Researcher: The target is the response regulator protein TmoT from Pseudovibrio: MIYIVEDDVSVRDAIARMFESLDLSCAAFADGESFLADASPRLEDTVFVDLHLPGLAGSDLIEKVAALDEAPQIVAISGQPLWKITRELPKMNATPIVRKPLKEQDLLTYV

The starting minibinder is: SREERREKLIEEIRELYRELREKGATHLLEEIEPENEREKQALPYLKYVANHGLEIDEEDLEEMSDEDLKSVLKILKKVKEKA

A model of the two together, with the target as the first chain:
């Protein structure tokens, strides 16, 4: 199962359509709170998390998901340069980051 | 000028990182002890770039202050000394 947490409806729709065209199941959420409430990610799943979310910050969502007993693969999405991301979030060294604008190949690397 | 010095610094960083990567020396970033706060902030960036097999992006260097650029270069020179 593929999950995306992204508040921009255009980005969410574009990603969902891309995965659907490849016959990949995708569930999209607009914020971390709705993801935590409704999703049940498993070890075999991949979760794409936009670092810039309303409400619960993307970095906090990533931390909560990583703490699951059988945590899925977590991939961060950001429009910011890596220098700014690593400076502000030094604990994310092991988390892959995909930069916006999103390319199909970049997302498929983690699926 | 300041901009000329900055451009030279950016070019030196990019070339030194490429050299270290081609030699397979970037794993030595794990052995670097940061000496100050700027190095503590720069080291995670360099480790991330190295761990993920990336090149140093010019956009990242353009976001850095002059002192941040100097810290990045200093770390890379420490790696070269260990190599």
């Amino acid at each position: 199962m593929i999950y995306i947490v992204e508040d921009d409806v255009s980005v969410r729709d574009a990603i969902a359509r891309m995965f659907e065209s490849l016959d990949l199941s995708c569930a999209a959420f607009a914020d971390g709170e709705s993801f935590l409430a409704d999703a049940s990610p498993r070890l075999e799943d991949t979760v794409f998390v936009d670092l810039h979310l309303p409400g619960l910050a993307g970095s906090d969502l990533i931390e909560k998901v990583a703490a699951l007993d059988e945590a899925p693969q977590i991939v961060a999405i950001s429009g910011q340069p890596l220098w700014k991301i690593t400076r502000e979030l030094p604990k994310m060294n092991a988390t892959p980051i995909v930069r916006k604008p999103l390319k199909e190949q970049d997302l498929l690397t983690y699926v | 000028s300041r901009e000329e010095r900055r451009e030279k610094l950016i070019e030196e960083i990019r070339e030194l990182y490429r050299e270290l990567r081609e030699k397979g020396a970037t794993h030595l970033l794990e052995e670097i002890e940061p000496e100050n706060e700027r190095e503590k902030q720069a080291l995670p960036y360099l480790k991330y770039v190295a761990n993920h097999g990336l090149e140093i992006d010019e956009e990242d260097l353009e976001e850095m202050s002059d002192e941040d650029l100097k810290s990045v270069l200093k770390i890379l020179k420490k790696v070269k000394e260990k190599a």

Modeller: All structures and effects here are computed predictions, without experimental confirmation.

Researcher: What does Q41P+H52N do in the binder's helix 3?

Modeller: It is predicted to destabilize the complex. P41 touches target W83 and R87 but loses glutamine's hydrogen bond to R87, while N52 gives up histidine's bond to the target N93 backbone. Either loss could matter.

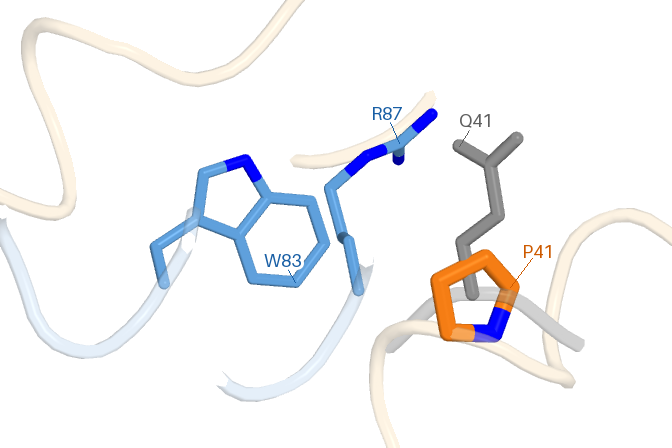
Q41P near target W83 and R87, with the old side chain gray, the new one orange and target residues blue. In every panel, a dashed line is a polar contact in that particular model; a bond that most other predictions lack is treated as absent in the text.

Researcher: And Q41N+P44K+D60N?

Modeller: This too is predicted to destabilize the complex. N41 loses the hydrogen bond to target R87, and K44 only grazes target P90, where proline rested. In helix 4, N60 keeps aspartate's bonds to the target L82 and W83 backbone, but not its packing.

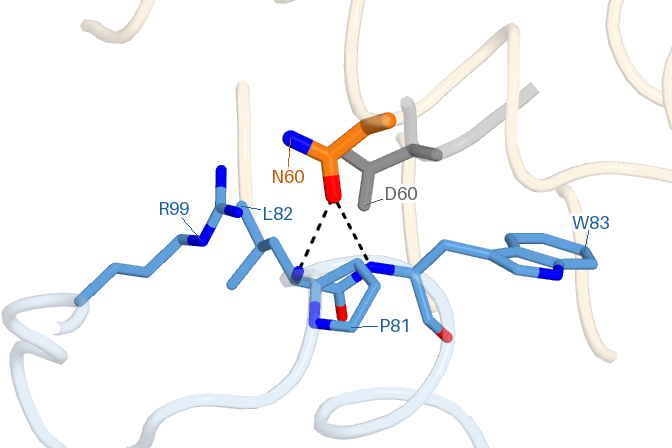
D60N beside target P81, L82, W83 and R99.

Researcher: What about Y45E+Y48S in helix 3?

Modeller: Strong destabilization is predicted. E45 gains a salt bridge to target R87 but leaves L82. Y48 spans target L82, T86, N93 and I97, whereas serine reaches only T86. The binder shifts, plausibly for lack of the two rings.

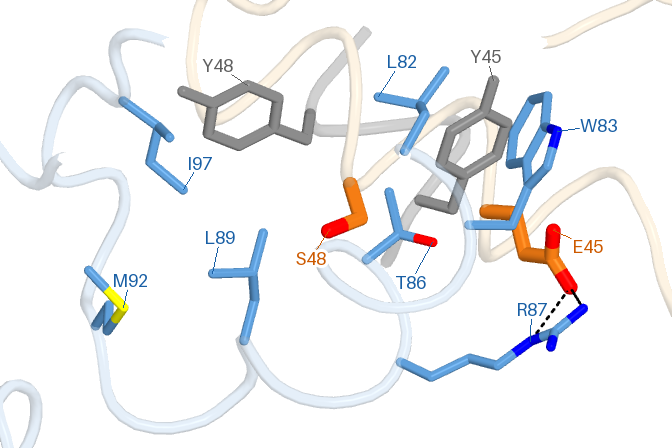
Y48S and Y45E with target L82, W83, T86, R87 and I97.

Researcher: How does Y45H+D68L fare?

Modeller: It is predicted to destabilize the complex greatly. In the current lead, Y45 and helix 5's D68 both lie against target W83. The variant cannot be placed reliably, so its contacts are unknown.

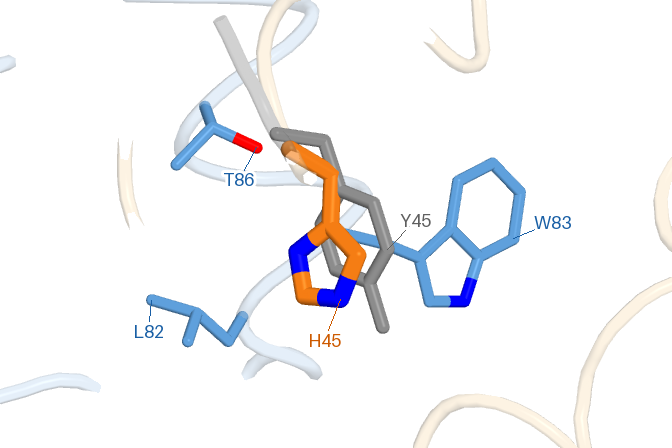
Y45H near target L82, W83 and T86.

Researcher: And V49A+H52N in helix 3?

Modeller: The prediction is a much less stable complex. Neither valine nor alanine at 49 holds a target contact. Positions 52 and 48 lose hydrogen bonds to target N93, and binder E59 loses its salt bridge to target R99. V49 might support the binder's own fold.

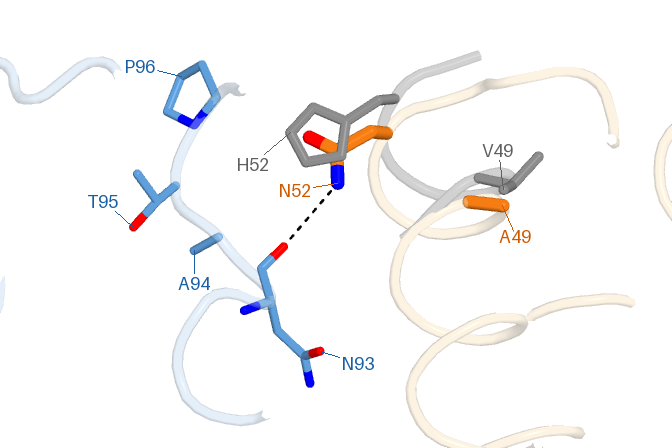
H52N and V49A beside target N93 through P96.

Researcher: What happens with Q41R+Y48E+E63K?

Modeller: It is predicted to destabilize the complex severely, and no dependable arrangement emerges. Putting a charge where Y48 meets nonpolar target L82 and I97 is a plausible cause, though the residues touching target R87 and P81 change too.

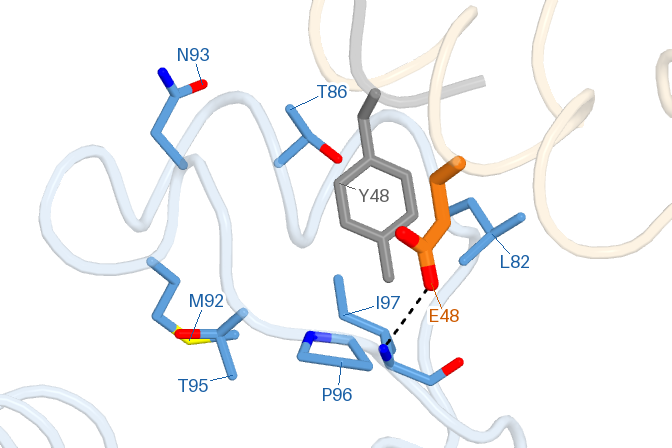
Y48E with target L82, T86, N93 and I97.

Researcher: And A42V+E63W?

Modeller: Predicted stability is about unchanged. V42 in helix 3 still meets target W83, and W63 in helix 4 still meets target P81, so the larger side chains find no new partners.

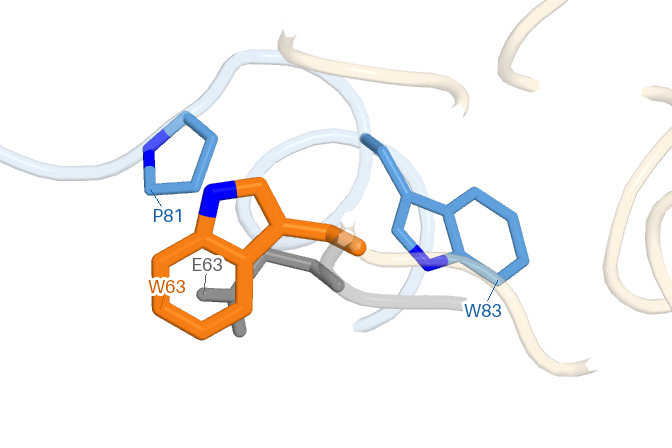
E63W beside target P81 and W83.

Researcher: What about A42V+D60M?

Modeller: That pair is predicted to destabilize the complex. M60 touches target P81, L82 and R99, but cannot replace aspartate's hydrogen bonds to the L82 and W83 backbone. V42 loses target W83. Since the previous variant tolerates A42V, D60M is the likelier cause.

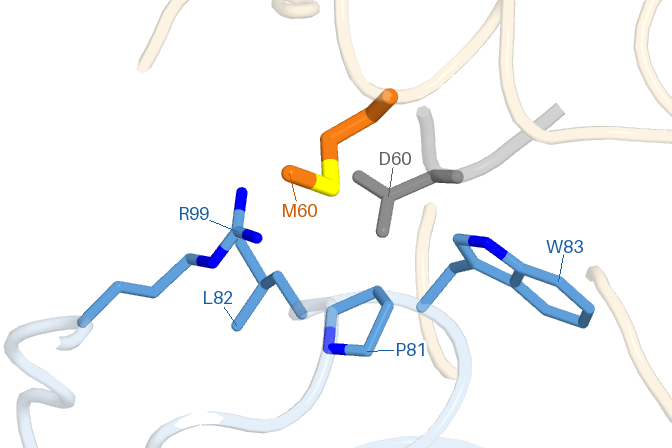
D60M among target P81, L82, W83 and R99.

Researcher: How does Q41G+S65P fare?

Modeller: It is predicted to stabilize the complex and becomes the current lead. Glycine gives up the hydrogen bond to target R87, while loop residue P65 settles against target W83, a contact serine lacks. Binder P44 and Y45 also engage target T86, and binder N51 bonds to the target N93 backbone. Proline suits an aromatic face, which may outweigh the lost contacts, but neither substitution appears alone.

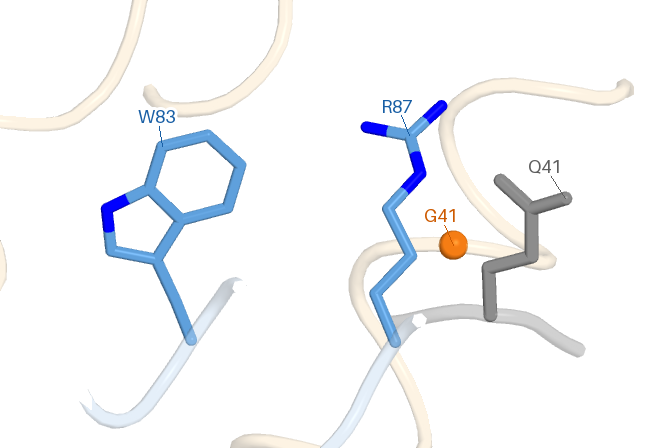
Q41G near target W83 and R87.

Researcher: What does E31K+K40A do on that background?

Modeller: The pair is predicted to stabilize the complex further and is carried forward. Neither position, in helices 2 and 3, steadily touches the target before or after. Binder D60 gains a backbone hydrogen bond with target W83, and binder E62 meets target P81, so the effect may be indirect.

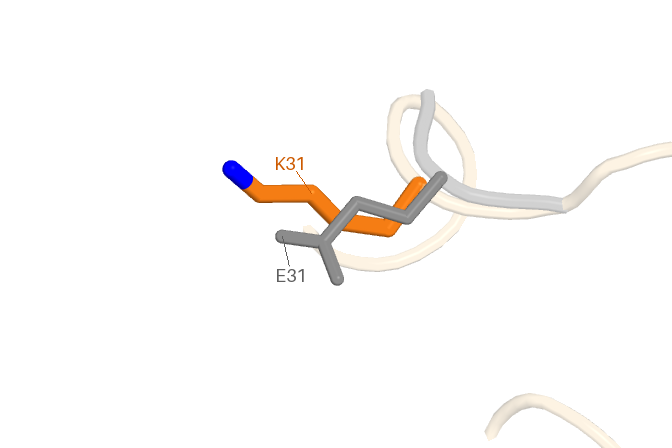
E31K, with no target residue close enough to draw.

Researcher: And E11K+D57R?

Modeller: Essentially no change in stability is predicted, so the current lead stays. Both charge reversals, in helix 1 and a loop, fall at positions without lasting target contacts.

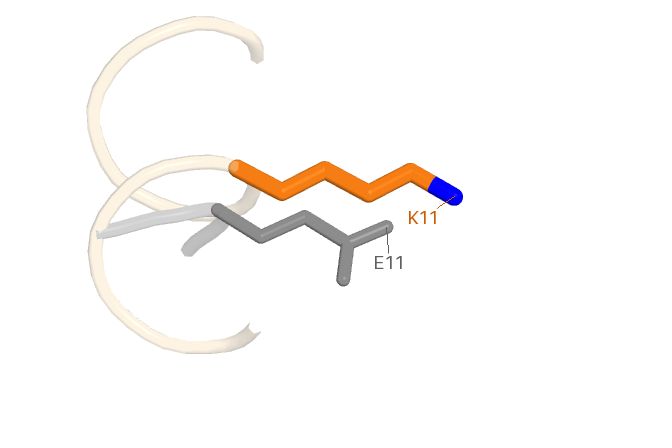
E11K, with no target residue nearby.

Researcher: What about P44A+Y48D+E63P?

Modeller: Marked destabilization is predicted, with no trustworthy placement of the binder. The variant removes the proline lying on target T86 and P90 and the tyrosine bonded to the target T95 and I97 backbone. P63 could also distort helix 4.

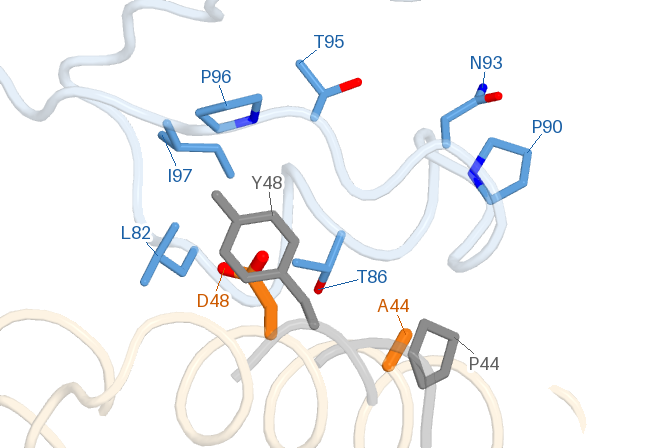
Y48D and P44A with target L82, T86, P90 and I97.

Researcher: And R38D+H52L+D57R?

Modeller: This variant is predicted to stabilize the complex and becomes the current lead. L52 loses histidine's bond to target N93 and contact with P96, but stays on A94, a suitable nonpolar partner. D38 drops a faint contact with target R87, perhaps easing repulsion between arginines, and R57 has no steady partner. Binder E63 gains contacts with target P81, W83 and R99. The credit cannot be divided.

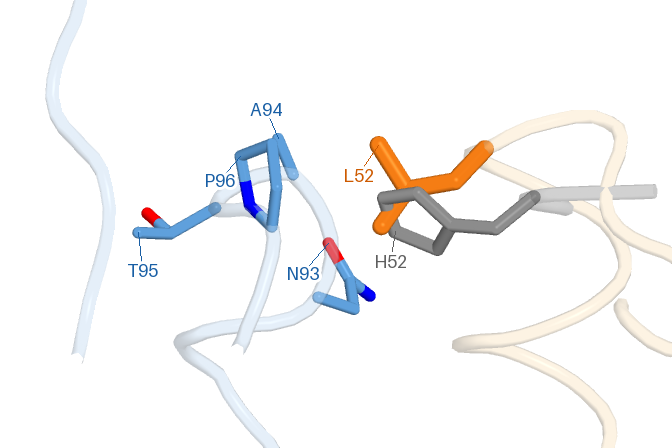
H52L beside target N93 through P96.

Researcher: How does D38H+D60E+E63A fare?

Modeller: It is predicted to destabilize the complex substantially. H38 remains off the interface, and E60 keeps the salt bridge to target R99. A63 still touches target P81 but loses the links to R99 and W83, while binder Y48 leaves target L82. Those losses may explain the drop.

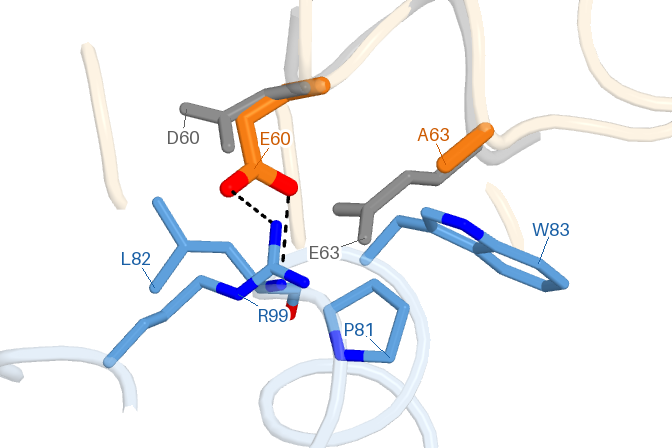
D60E and E63A with target P81, L82, W83 and R99.

Researcher: What happens with Y48W+N51V+M64I?

Modeller: A far less stable complex is predicted. W48 additionally reaches target I85 and M92 but loses tyrosine's bond to the I97 backbone. V51 cannot keep the bond to target N93, while loop residue I64 stays on target W83. Binder P44 and L52 lose their packing, suggesting that the bulkier ring disturbs the fit.

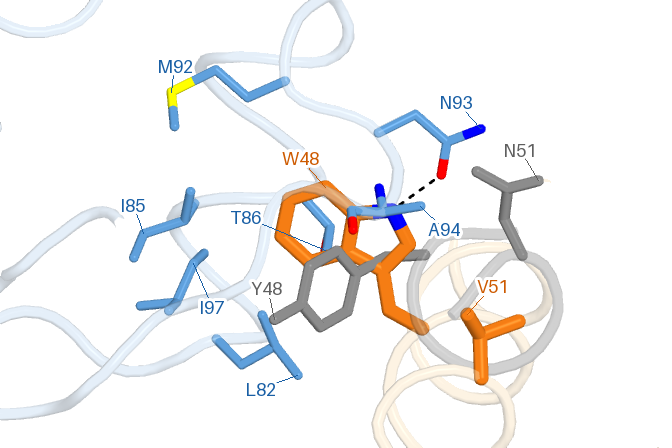
Y48W and N51V with target L82, I85, M92, N93 and I97.

Researcher: And Y48Q+D68M?

Modeller: This is predicted to destabilize the complex strongly. Q48 hydrogen-bonds to target T86 and the M92 backbone but loses I97. M68 trades a salt bridge with target R87 for contact with W83. The new contacts apparently do not compensate.

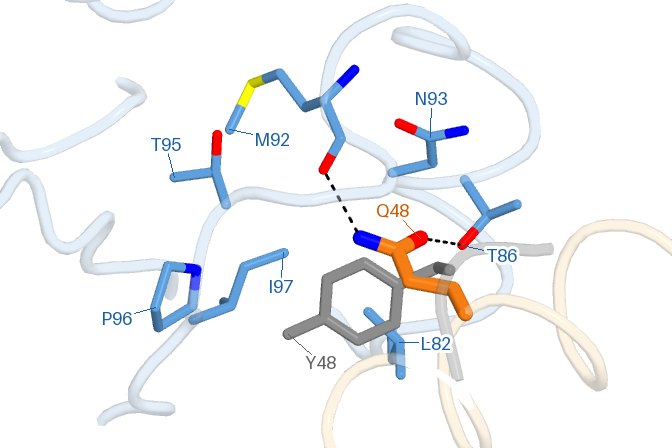
Y48Q with target L82, T86, M92, N93 and I97.

Researcher: Which design comes out best overall?

Modeller: The one carrying E31K+R38D+K40A+Q41G+H52L+D57R+S65P, predicted to form a far more stable complex than the start: SREERREKLIEEIRELYRELREKGATHLLEKIEPENEDEAGALPYLKYVANLGLEIREEDLEEMPDEDLKSVLKILKKVKEKA

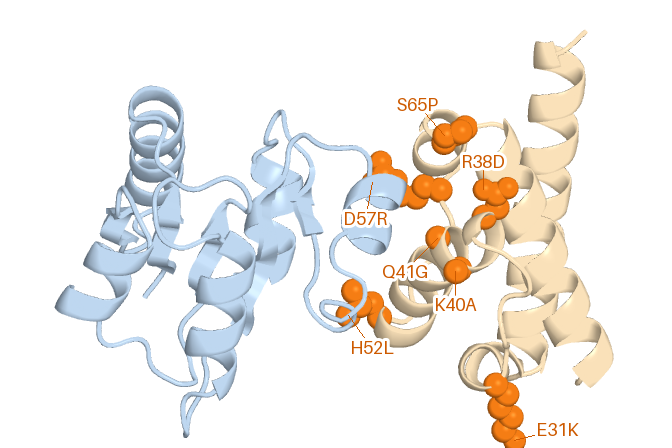
The final complex, with the target pale blue, the binder pale orange and side chains that differ from the start as orange spheres.

Researcher: What does this target want from a binder?

Modeller: The predictions favor tyrosine at binder position 48, lying across target L82, T86, N93 and I97 and hydrogen-bonding to the I97 backbone. Every variant replacing it fares much worse, though always with other substitutions present. Around it, they favor nonpolar surfaces from P44, Y45 and L52 against target P90, L82 and A94 respectively, and a polar N51 for the target N93 backbone.

They also favor acidic side chains at 60 and 63 for target R99 and at 68 for target R87, with M64 and P65 covering target W83. They argue against combinations that remove the tyrosine at 45 or 48, strip those acids, or trade hydrogen bonds to the target backbone for a bulkier side chain.